Client: Which surface of the target, 2-nitropropane dioxygenase from Pseudomonadota, does this nanobody cover?

The target is: MSNRTRDDGPARTSDPPDGAQRDALLALLNELLEAERAGARIASETAAAIDDAELHRLVVGIRQDDAHWCTVLDDAIRSLDATPTLATGAFHETAMAIDDVRERLAFLNRGQRWVVRKLQAMLPTLDVPDLHHALTLMLVSHEKNIGSVDALLRVKDGAGGAVTP

The starting nanobody is: EVQLVESGGGLVQPGGSLRLSCAASGFTYIIIRVGWFRQAPGQEREFVALIRVYFSRTDYSDSARGRFTISRDNAKNTVYLQMNSLKPEDTGVYFCAASEDGTTTRPEDYNYWGQGTQVTVSS

Co-folded model of the target and the binder:
């Protein structure tokens, strides 16, 4: 690996978590990063198979959003003086084994809900203000995307099973 | 929409200092990088410095490192470039730029640009 420029500003804007808390936080951030990579790849590799223009646009948007959150998570991990994982979550392989595009997108949404649950669990006790802010925005973004996919899949199926929009 | 307005340029003698400001409005959560670029007459825009919006990490060009400091005031939505030990070679138009997902120092990776502010270093 070639030389890197690491010209950071101030060392910190708030006190870092203690060692055990820092390790636990880093583990969670890396797990999220692997999930977002998986989501971005699923969306990217599925988009070409979508004929419906509205659904296609939504899936391309999800790819872009998941890629954006990968960058934010990478930055967050580096801000804690750690090296981000290079792995992609195993969710990707499972999703791509689903041949039916609509079933695959429903499965992608299940992964997006997993991300929401992780964020909901960690945010109440997260005492790192810049990270708390970033992850709150990530949570809102995922909730919006989940709702949009649910709505489009429900309309096309006419499914009465959806309880929430 | 994102709008960027630079200020603080001017004429300064070699060895002098200037502080540039980039006031942002319409800033949305999708902006992750703010940078400064400069352009001398007949030259391409070149990278000077950047700051990461969520986490105050910075990067500098070789010519800026050690002399310039980029910083951000979240409360005022303003990014600053403190330029010290200015040289005639620093003369040019300085642009503030913002990026949604770029990780590089290339101008083409920045989505939004200000109009620029002139910096002239001359005796």
């Amino acid at each position: 690996m070639s030389n890197r420029t690491r010209d950071d500003g101030p060392a910190r804007t708030s006190d870092p978590p203690d060692g055990a808390q820092r390790d636990a936080l880093l583990a969670l951030l890396n797990e999220l990063l692997e999930a977002e990579r998986a989501g971005a790849r699923i969306a990217s590799e599925t988009a070409a198979a979508i004929d419906d223009a509205e659904l296609h646009r939504l899936v391309v948007g999800i790819r872009q959003d998941d890629a954006h959150w990968c960058t934010v998570l990478d930055d967050a991990i580096r801000s804690l003086d750690a090296t981000p994982t290079l792995a992609t979550g195993a969710f990707h392989e499972t999703a791509m084994a689903i041949d039916d595009v609509r079933e695959r997108l429903a499965f992608l949404n299940r992964g997006q809900r997993w991300v929401v649950r992780k964020l909901q669990a960690m945010l109440p006790t997260l005492d790192v203000p810049d990270l708390h802010h970033a992850l709150t925005l990530m949570l809102v973004s995922h909730e919006k995307n989940i709702g949009s996919v649910d709505a489009l899949l429900r309309v096309k199926d006419g499914a009465g099973g959806a309880v929430t929009p | 929409e994102v709008q960027l307005v630079e200020s603080g340029g001017g004429l300064v003698q070699p060895g002098g200092s200037l502080r540039l400001s980039c006031a942002a409005s319409g800033f949305t959560y999708i902006i992750i990088r703010v940078g400064w670029f400069r352009q001398a007459p007949g030259q391409e825009r070149e990278f000077v410095a950047l700051i990461r919006v969520y986490f105050s990490r910075t990067d500098y060009s070789d010519s800026a490192r050690g002399r310039f400091t980029i910083s951000r005031d979240n409360a005022k939505n303003t990014v600053y470039l403190q330029m010290n030990s200015l040289k005639p070679e620093d003369t040019g138009v300085y642009f503030c730029a913002a990026s949604e997902d770029g990780t590089t120092t290339r101008p083409e990776d920045y989505n939004y640009w200000g109009q620029g502010t002139q910096v002239t270093v001359s005796s």

Consultant: A mostly helical surface that mixes hydrophobic and charged side chains. All structures and binding effects here come from computation rather than measurement. Numbering is sequential, not by an antibody scheme.

In the binder's CDR1 loop, Tyr29 rests on target Trp69 and Leu137, and Ile32 on His68 and Thr71. In CDR2, Tyr54 and Phe55 cover a patch including target Val72, Ala76, Leu131 and Ala134. Binder Arg33 and Arg52 form salt bridges with target Asp75.

Client: How does tyrosine in place of Phe55 look for binding?

Consultant: Poor; predicted binding deteriorates. Phe55 nestles among target Asp75, Ala76, Ser79, Asp130 and Leu131, whereas the mutant cannot be placed reliably. The added hydroxyl may be crowded or costly to bury.

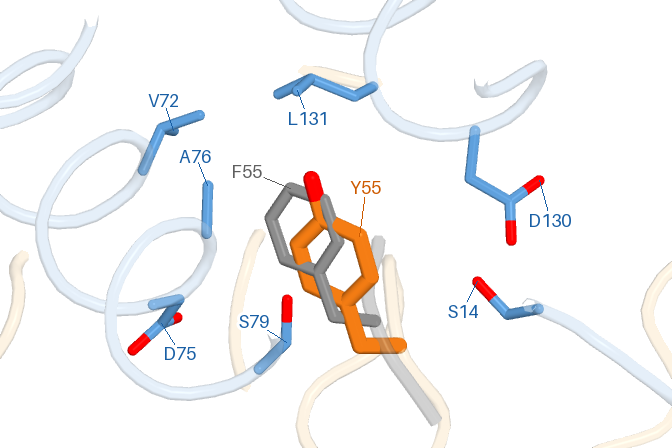
Tyrosine in place of Phe55 near target Asp75, Ala76 and Leu131, with the old side chain gray, the new one orange and target residues blue. Dashes in these pictures mark polar contacts in a single prediction; the description keeps to bonds found in a majority of the models.

Client: Could tyrosine in place of Arg57 cost the binder some of its grip?

Consultant: Yes, the modelled grip loosens. This CDR2 arginine forms a salt bridge with target Asp8 and a hydrogen bond to the backbone of Arg78. The mutant's position is uncertain, but losing the charge is a plausible cause.

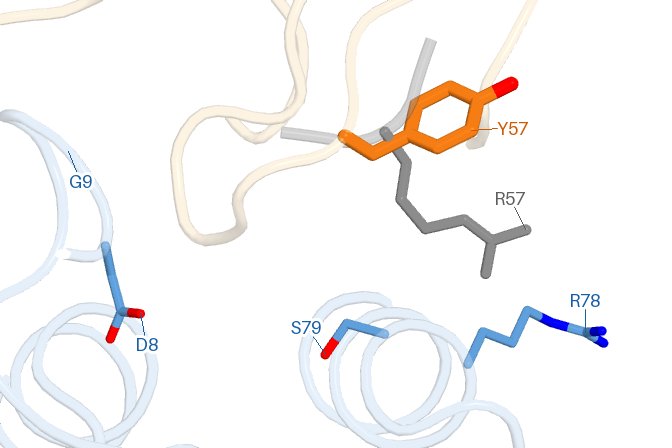
Tyrosine in place of Arg57, near target Asp8 and Arg78.

Client: Explain briefly how lysine in place of Tyr54 changes binding.

Consultant: It erodes predicted binding. The ring lies against target Val72, His133, Ala134 and Leu137, and with lysine no dependable arrangement emerges. A flexible, charged chain probably suits this largely nonpolar patch poorly.

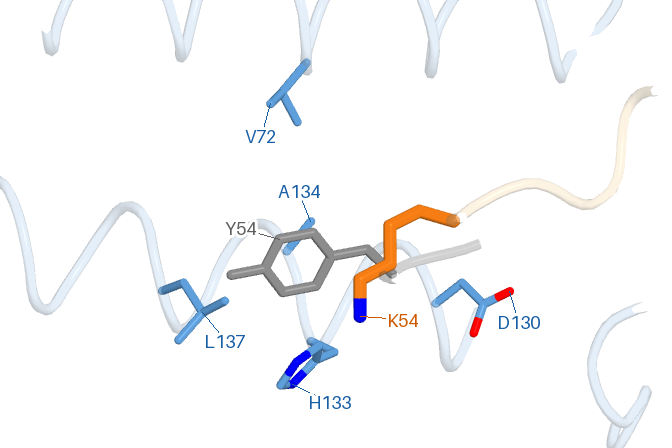
Lysine in place of Tyr54, near target Val72, Ala134 and Leu137.

Client: How does lysine in place of Ser56 look?

Consultant: Poor; computed binding declines. This CDR2 serine only grazes target Thr13, and the mutant's contacts are uncertain, so neither explains the loss.

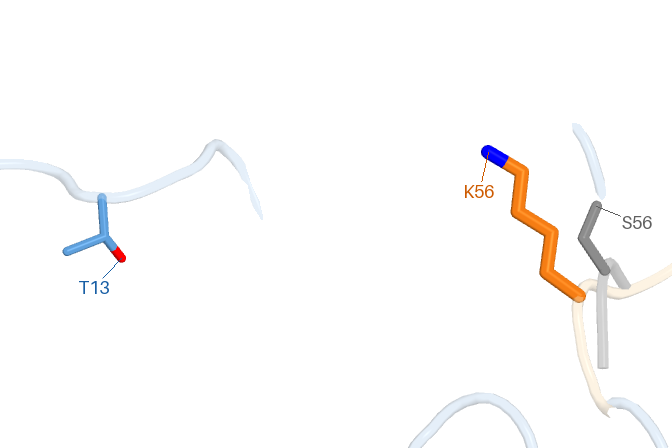
Lysine in place of Ser56, near target Thr13.

Client: Could glutamine in place of Asp59 weaken the grip?

Consultant: Yes, it is expected to loosen. Asp59, in CDR2, has no lasting contact with the target, and the mutant has no clear placement, leaving the cause open. The starting design remains the current lead.

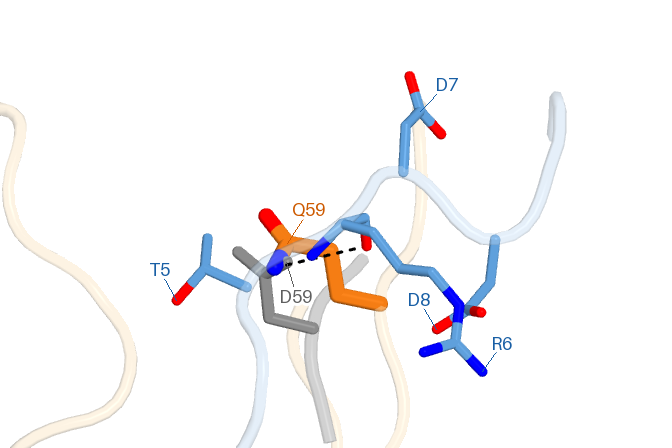
Glutamine in place of Asp59, near target Arg6, Asp7 and Asp8.

Client: What does leucine in place of Ile32 do to binding?

Consultant: It boosts predicted binding, and this mutant becomes the current lead. Leucine still touches target His68 and Thr71, but the binder shifts. Its Tyr29 gains contact with target His68, its Tyr54 leaves His133, and its Glu100 loses a backbone hydrogen bond to His68. Branching farther from the backbone may let the loop settle more comfortably.

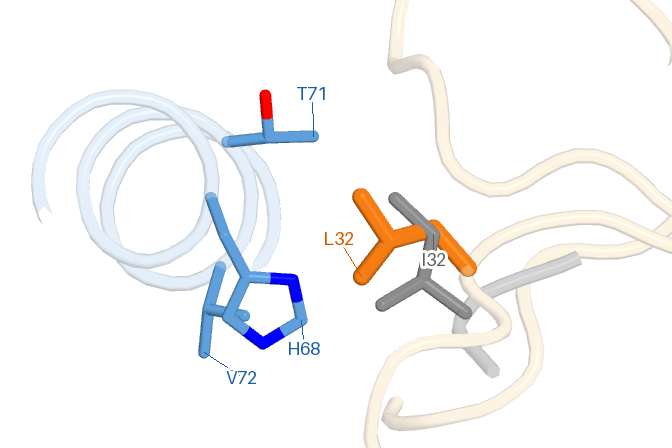
Leucine in place of Ile32, near target His68 and Thr71.

Client: How does phenylalanine in place of Tyr54 look?

Consultant: Unremarkable, with predicted binding about unchanged, so the current lead keeps tyrosine. The new ring retains target Val72 and Ala134 and adds His133 and Leu137. Meanwhile, binder Arg52 stops packing against target Asp75, and binder Arg57 loses its hydrogen bond to Arg78. These changes may cancel.

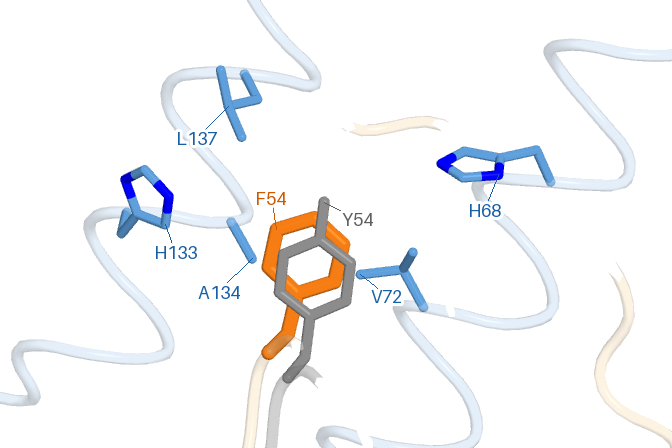
Phenylalanine in place of Tyr54, near target Val72, His133, Ala134 and Leu137.

Client: Could leucines in place of both Tyr29 and Phe55 cost some grip?

Consultant: Yes, the modelled grip loosens sharply, with no trustworthy fit. Tyr29 covers target His68, Trp69 and Leu137, and Phe55 the patch around Ala76 and Leu131. Leucines may be too small to replace those rings, though neither edit can be blamed separately.

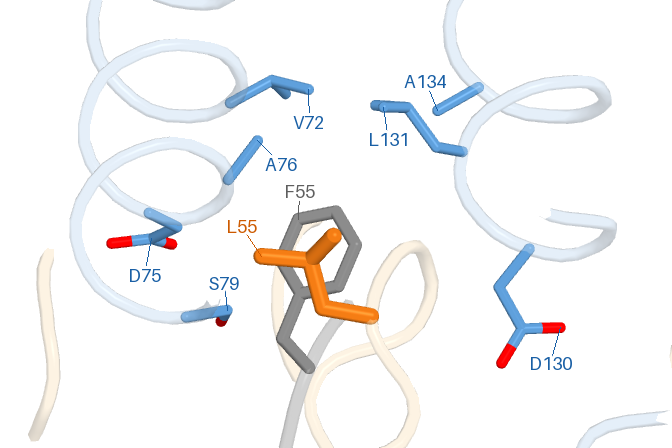
Leucine in place of Phe55, near target Ala76, Ser79 and Leu131.

Client: Explain how arginine in place of Ile30 changes binding.

Consultant: It greatly boosts predicted binding and joins the current lead. This CDR1 isoleucine merely brushes target His68, whereas arginine forms a salt bridge with target Asp65. A long, positive side chain appears to put a nearly idle position to work.

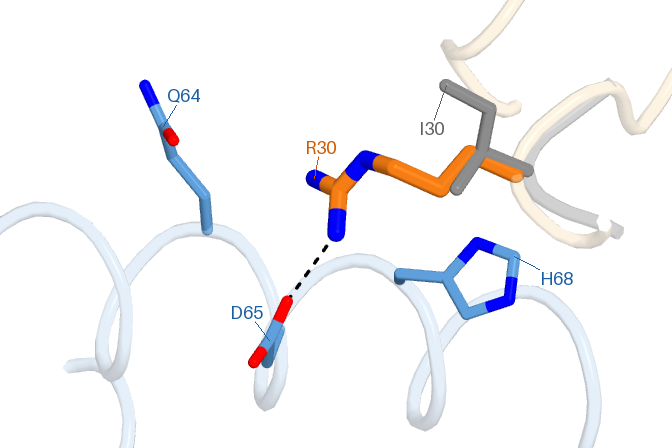
Arginine in place of Ile30, near target Gln64, Asp65 and His68.

Client: How does isoleucine in place of Arg33 look, together with aspartate in place of Asn111?

Consultant: Promising: computed binding improves, and the current lead takes both. Position 33 gives up its salt bridge to target Asp75 and makes no steady contact, while position 111, in CDR3, has none before or after. Binder Arg57 now pairs with Asp75, and binder Arg52 loses that bridge. Less crowding of positive charges might help, but the edits' separate contributions are unknown.

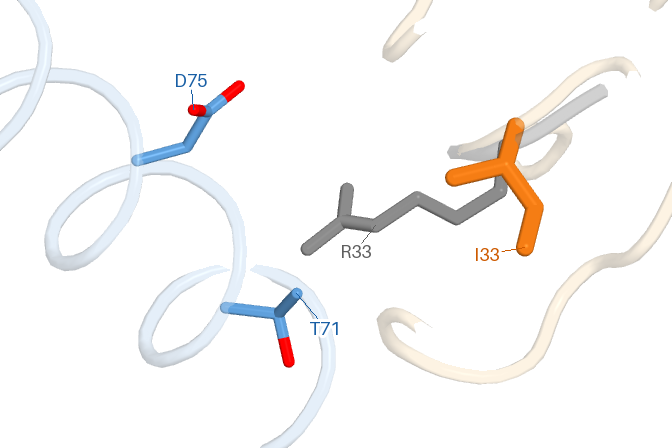
Isoleucine in place of Arg33, near target Thr71 and Asp75.

Client: Could threonine in place of Arg30, with phenylalanine in place of Tyr54, cost some grip?

Consultant: Yes, the predicted grip loosens greatly. Threonine only skims target His68, and the salt bridge to Asp65 disappears. Phenylalanine keeps tyrosine's contacts and adds target His133, so the missing bridge seems the likelier main cause.

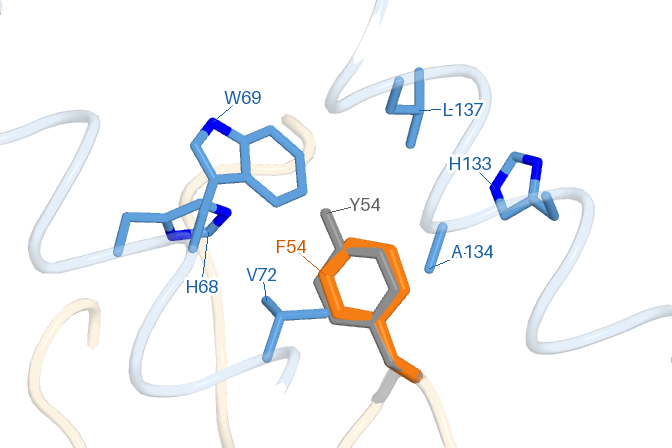
Phenylalanine in place of Tyr54, near target Val72, His133 and Leu137.

Client: What does valine in place of Tyr54 do to binding?

Consultant: It severely erodes predicted binding and leaves the binder's position unresolved. Valine is probably too short to span target Val72, Ala134 and Leu137 as the ring does.

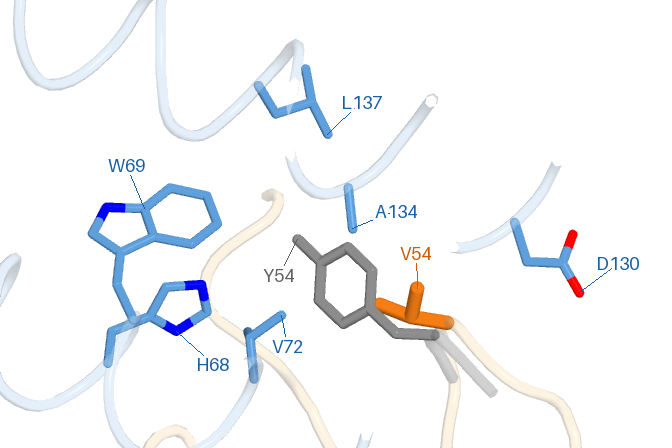
Valine in place of Tyr54, near target Val72, Ala134 and Leu137.

Client: How does phenylalanine in place of Tyr54 look by itself on the current lead?

Consultant: Poor; modelled binding deteriorates. The ring adds target His133 to its contacts, and binder Arg52 regains its bridge to Asp75, so the contacts don't explain the decline. It is smaller than when Arg30 is also replaced, which supports that arginine's importance.

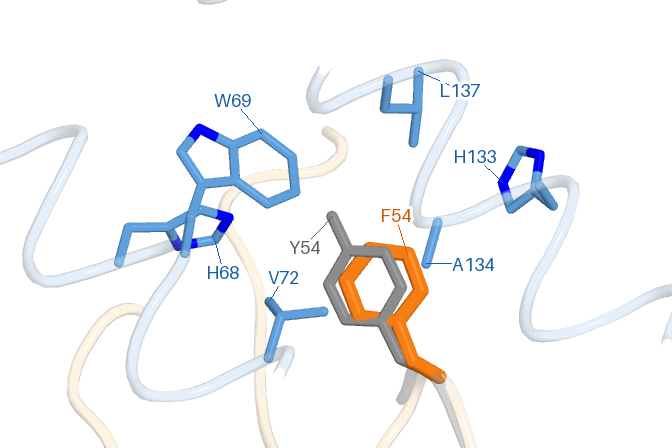
Phenylalanine in place of Tyr54, near target Val72, His133 and Ala134.

Client: Could aspartate in place of Leu32 weaken the grip?

Consultant: Yes, the computed grip is far looser, with no reliable placement. Leucine sits against target His68 and Thr71, where a carboxylate would probably shed water without enough compensation.

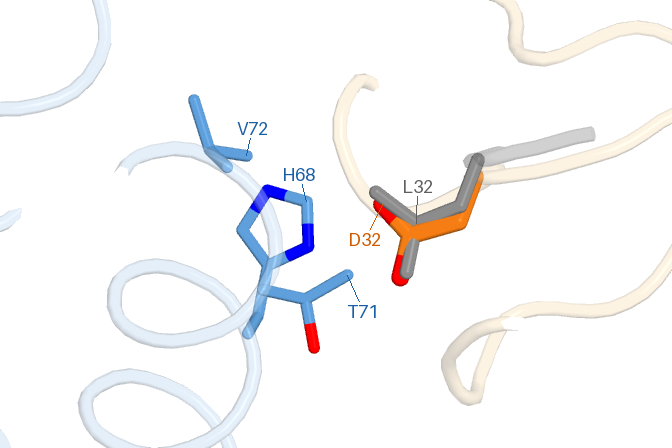
Aspartate in place of Leu32, near target His68, Thr71 and Val72.

Client: Explain how threonine in place of Leu32, plus leucine in place of Phe55, changes binding.

Consultant: The pair badly erodes predicted binding, and where the mutant sits is unclear. Both side chains shrink, which may thin the packing on target His68 and Thr71 and around Ala76 and Leu131. Neither edit appears alone, so their shares are unknown.

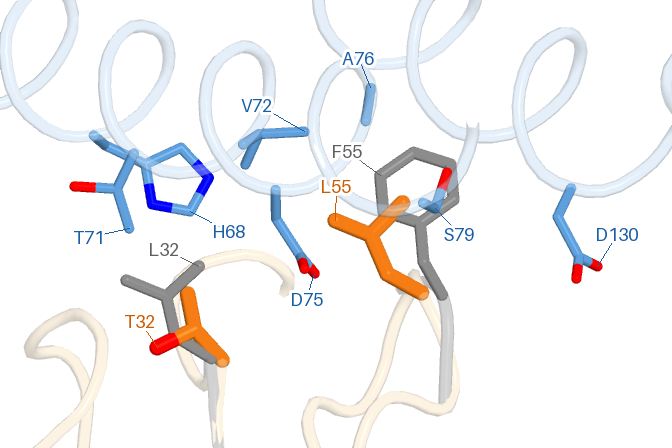
Threonine in place of Leu32 and leucine in place of Phe55, laid onto the current lead's pose near target His68, Thr71 and Ala76.

Client: How does aspartate in place of Leu32 look alongside lysine in place of Tyr54?

Consultant: Very poor; predicted binding falls steeply, and no convincing complex emerges. Charges replace the side chains covering target His68, Thr71, Val72, Ala134 and Leu137. Each edit is also unfavorable alone, suggesting that both sites prefer uncharged packing.

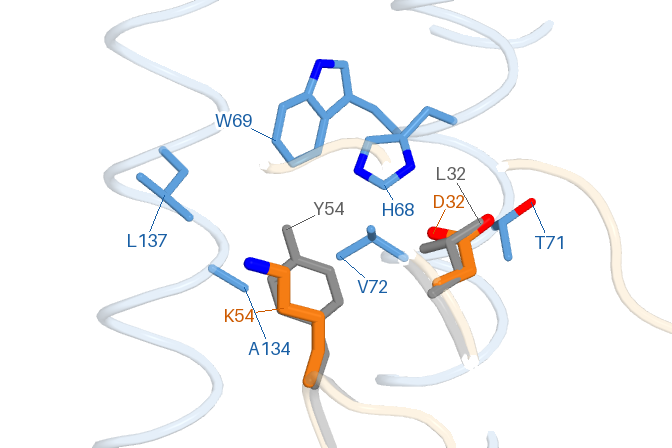
Aspartate in place of Leu32 and lysine in place of Tyr54, near target His68, Thr71, Val72 and Leu137.

Client: Which design comes out best overall?

Consultant: The one carrying Arg30, Leu32, Ile33 and Asp111. It is predicted to bind far better than the start, with a confidently modelled interface.

Its sequence is: EVQLVESGGGLVQPGGSLRLSCAASGFTYRILIVGWFRQAPGQEREFVALIRVYFSRTDYSDSARGRFTISRDNAKNTVYLQMNSLKPEDTGVYFCAASEDGTTTRPEDYDYWGQGTQVTVSS

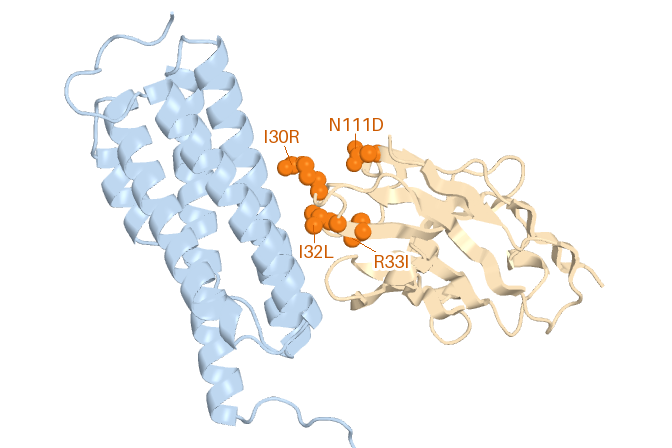
The whole final complex, with the target pale blue, the binder pale orange and side chains that differ from the start as orange spheres.

Client: What does this target want from a binder?

Consultant: The predictions favor aromatic and hydrophobic packing flanked by arginines. Binder Tyr54 covers target Val72, Ala134 and Leu137, and Phe55 fits beside Ala76 and Leu131. Binder Leu32 meets His68 and Thr71, while Tyr29 lies on His68 and Trp69, though its individual worth is untested. Binder Arg30 and Arg57 pair with target Asp65 and Asp75 respectively, even with the target's positive Arg78 close to Arg57. Binder Ile33 and Asp111 are supported only as a pair.

In the binder, the predictions argue against aspartate at 32, lysine or valine at 54, tyrosine at 55, shrinking two packing residues together, and giving up Arg30 or Arg57. They also favor keeping Ser56 and Asp59, despite their scant contact. Even phenylalanine at 54 is at best neutral, so touching more of the target does not guarantee better predicted binding.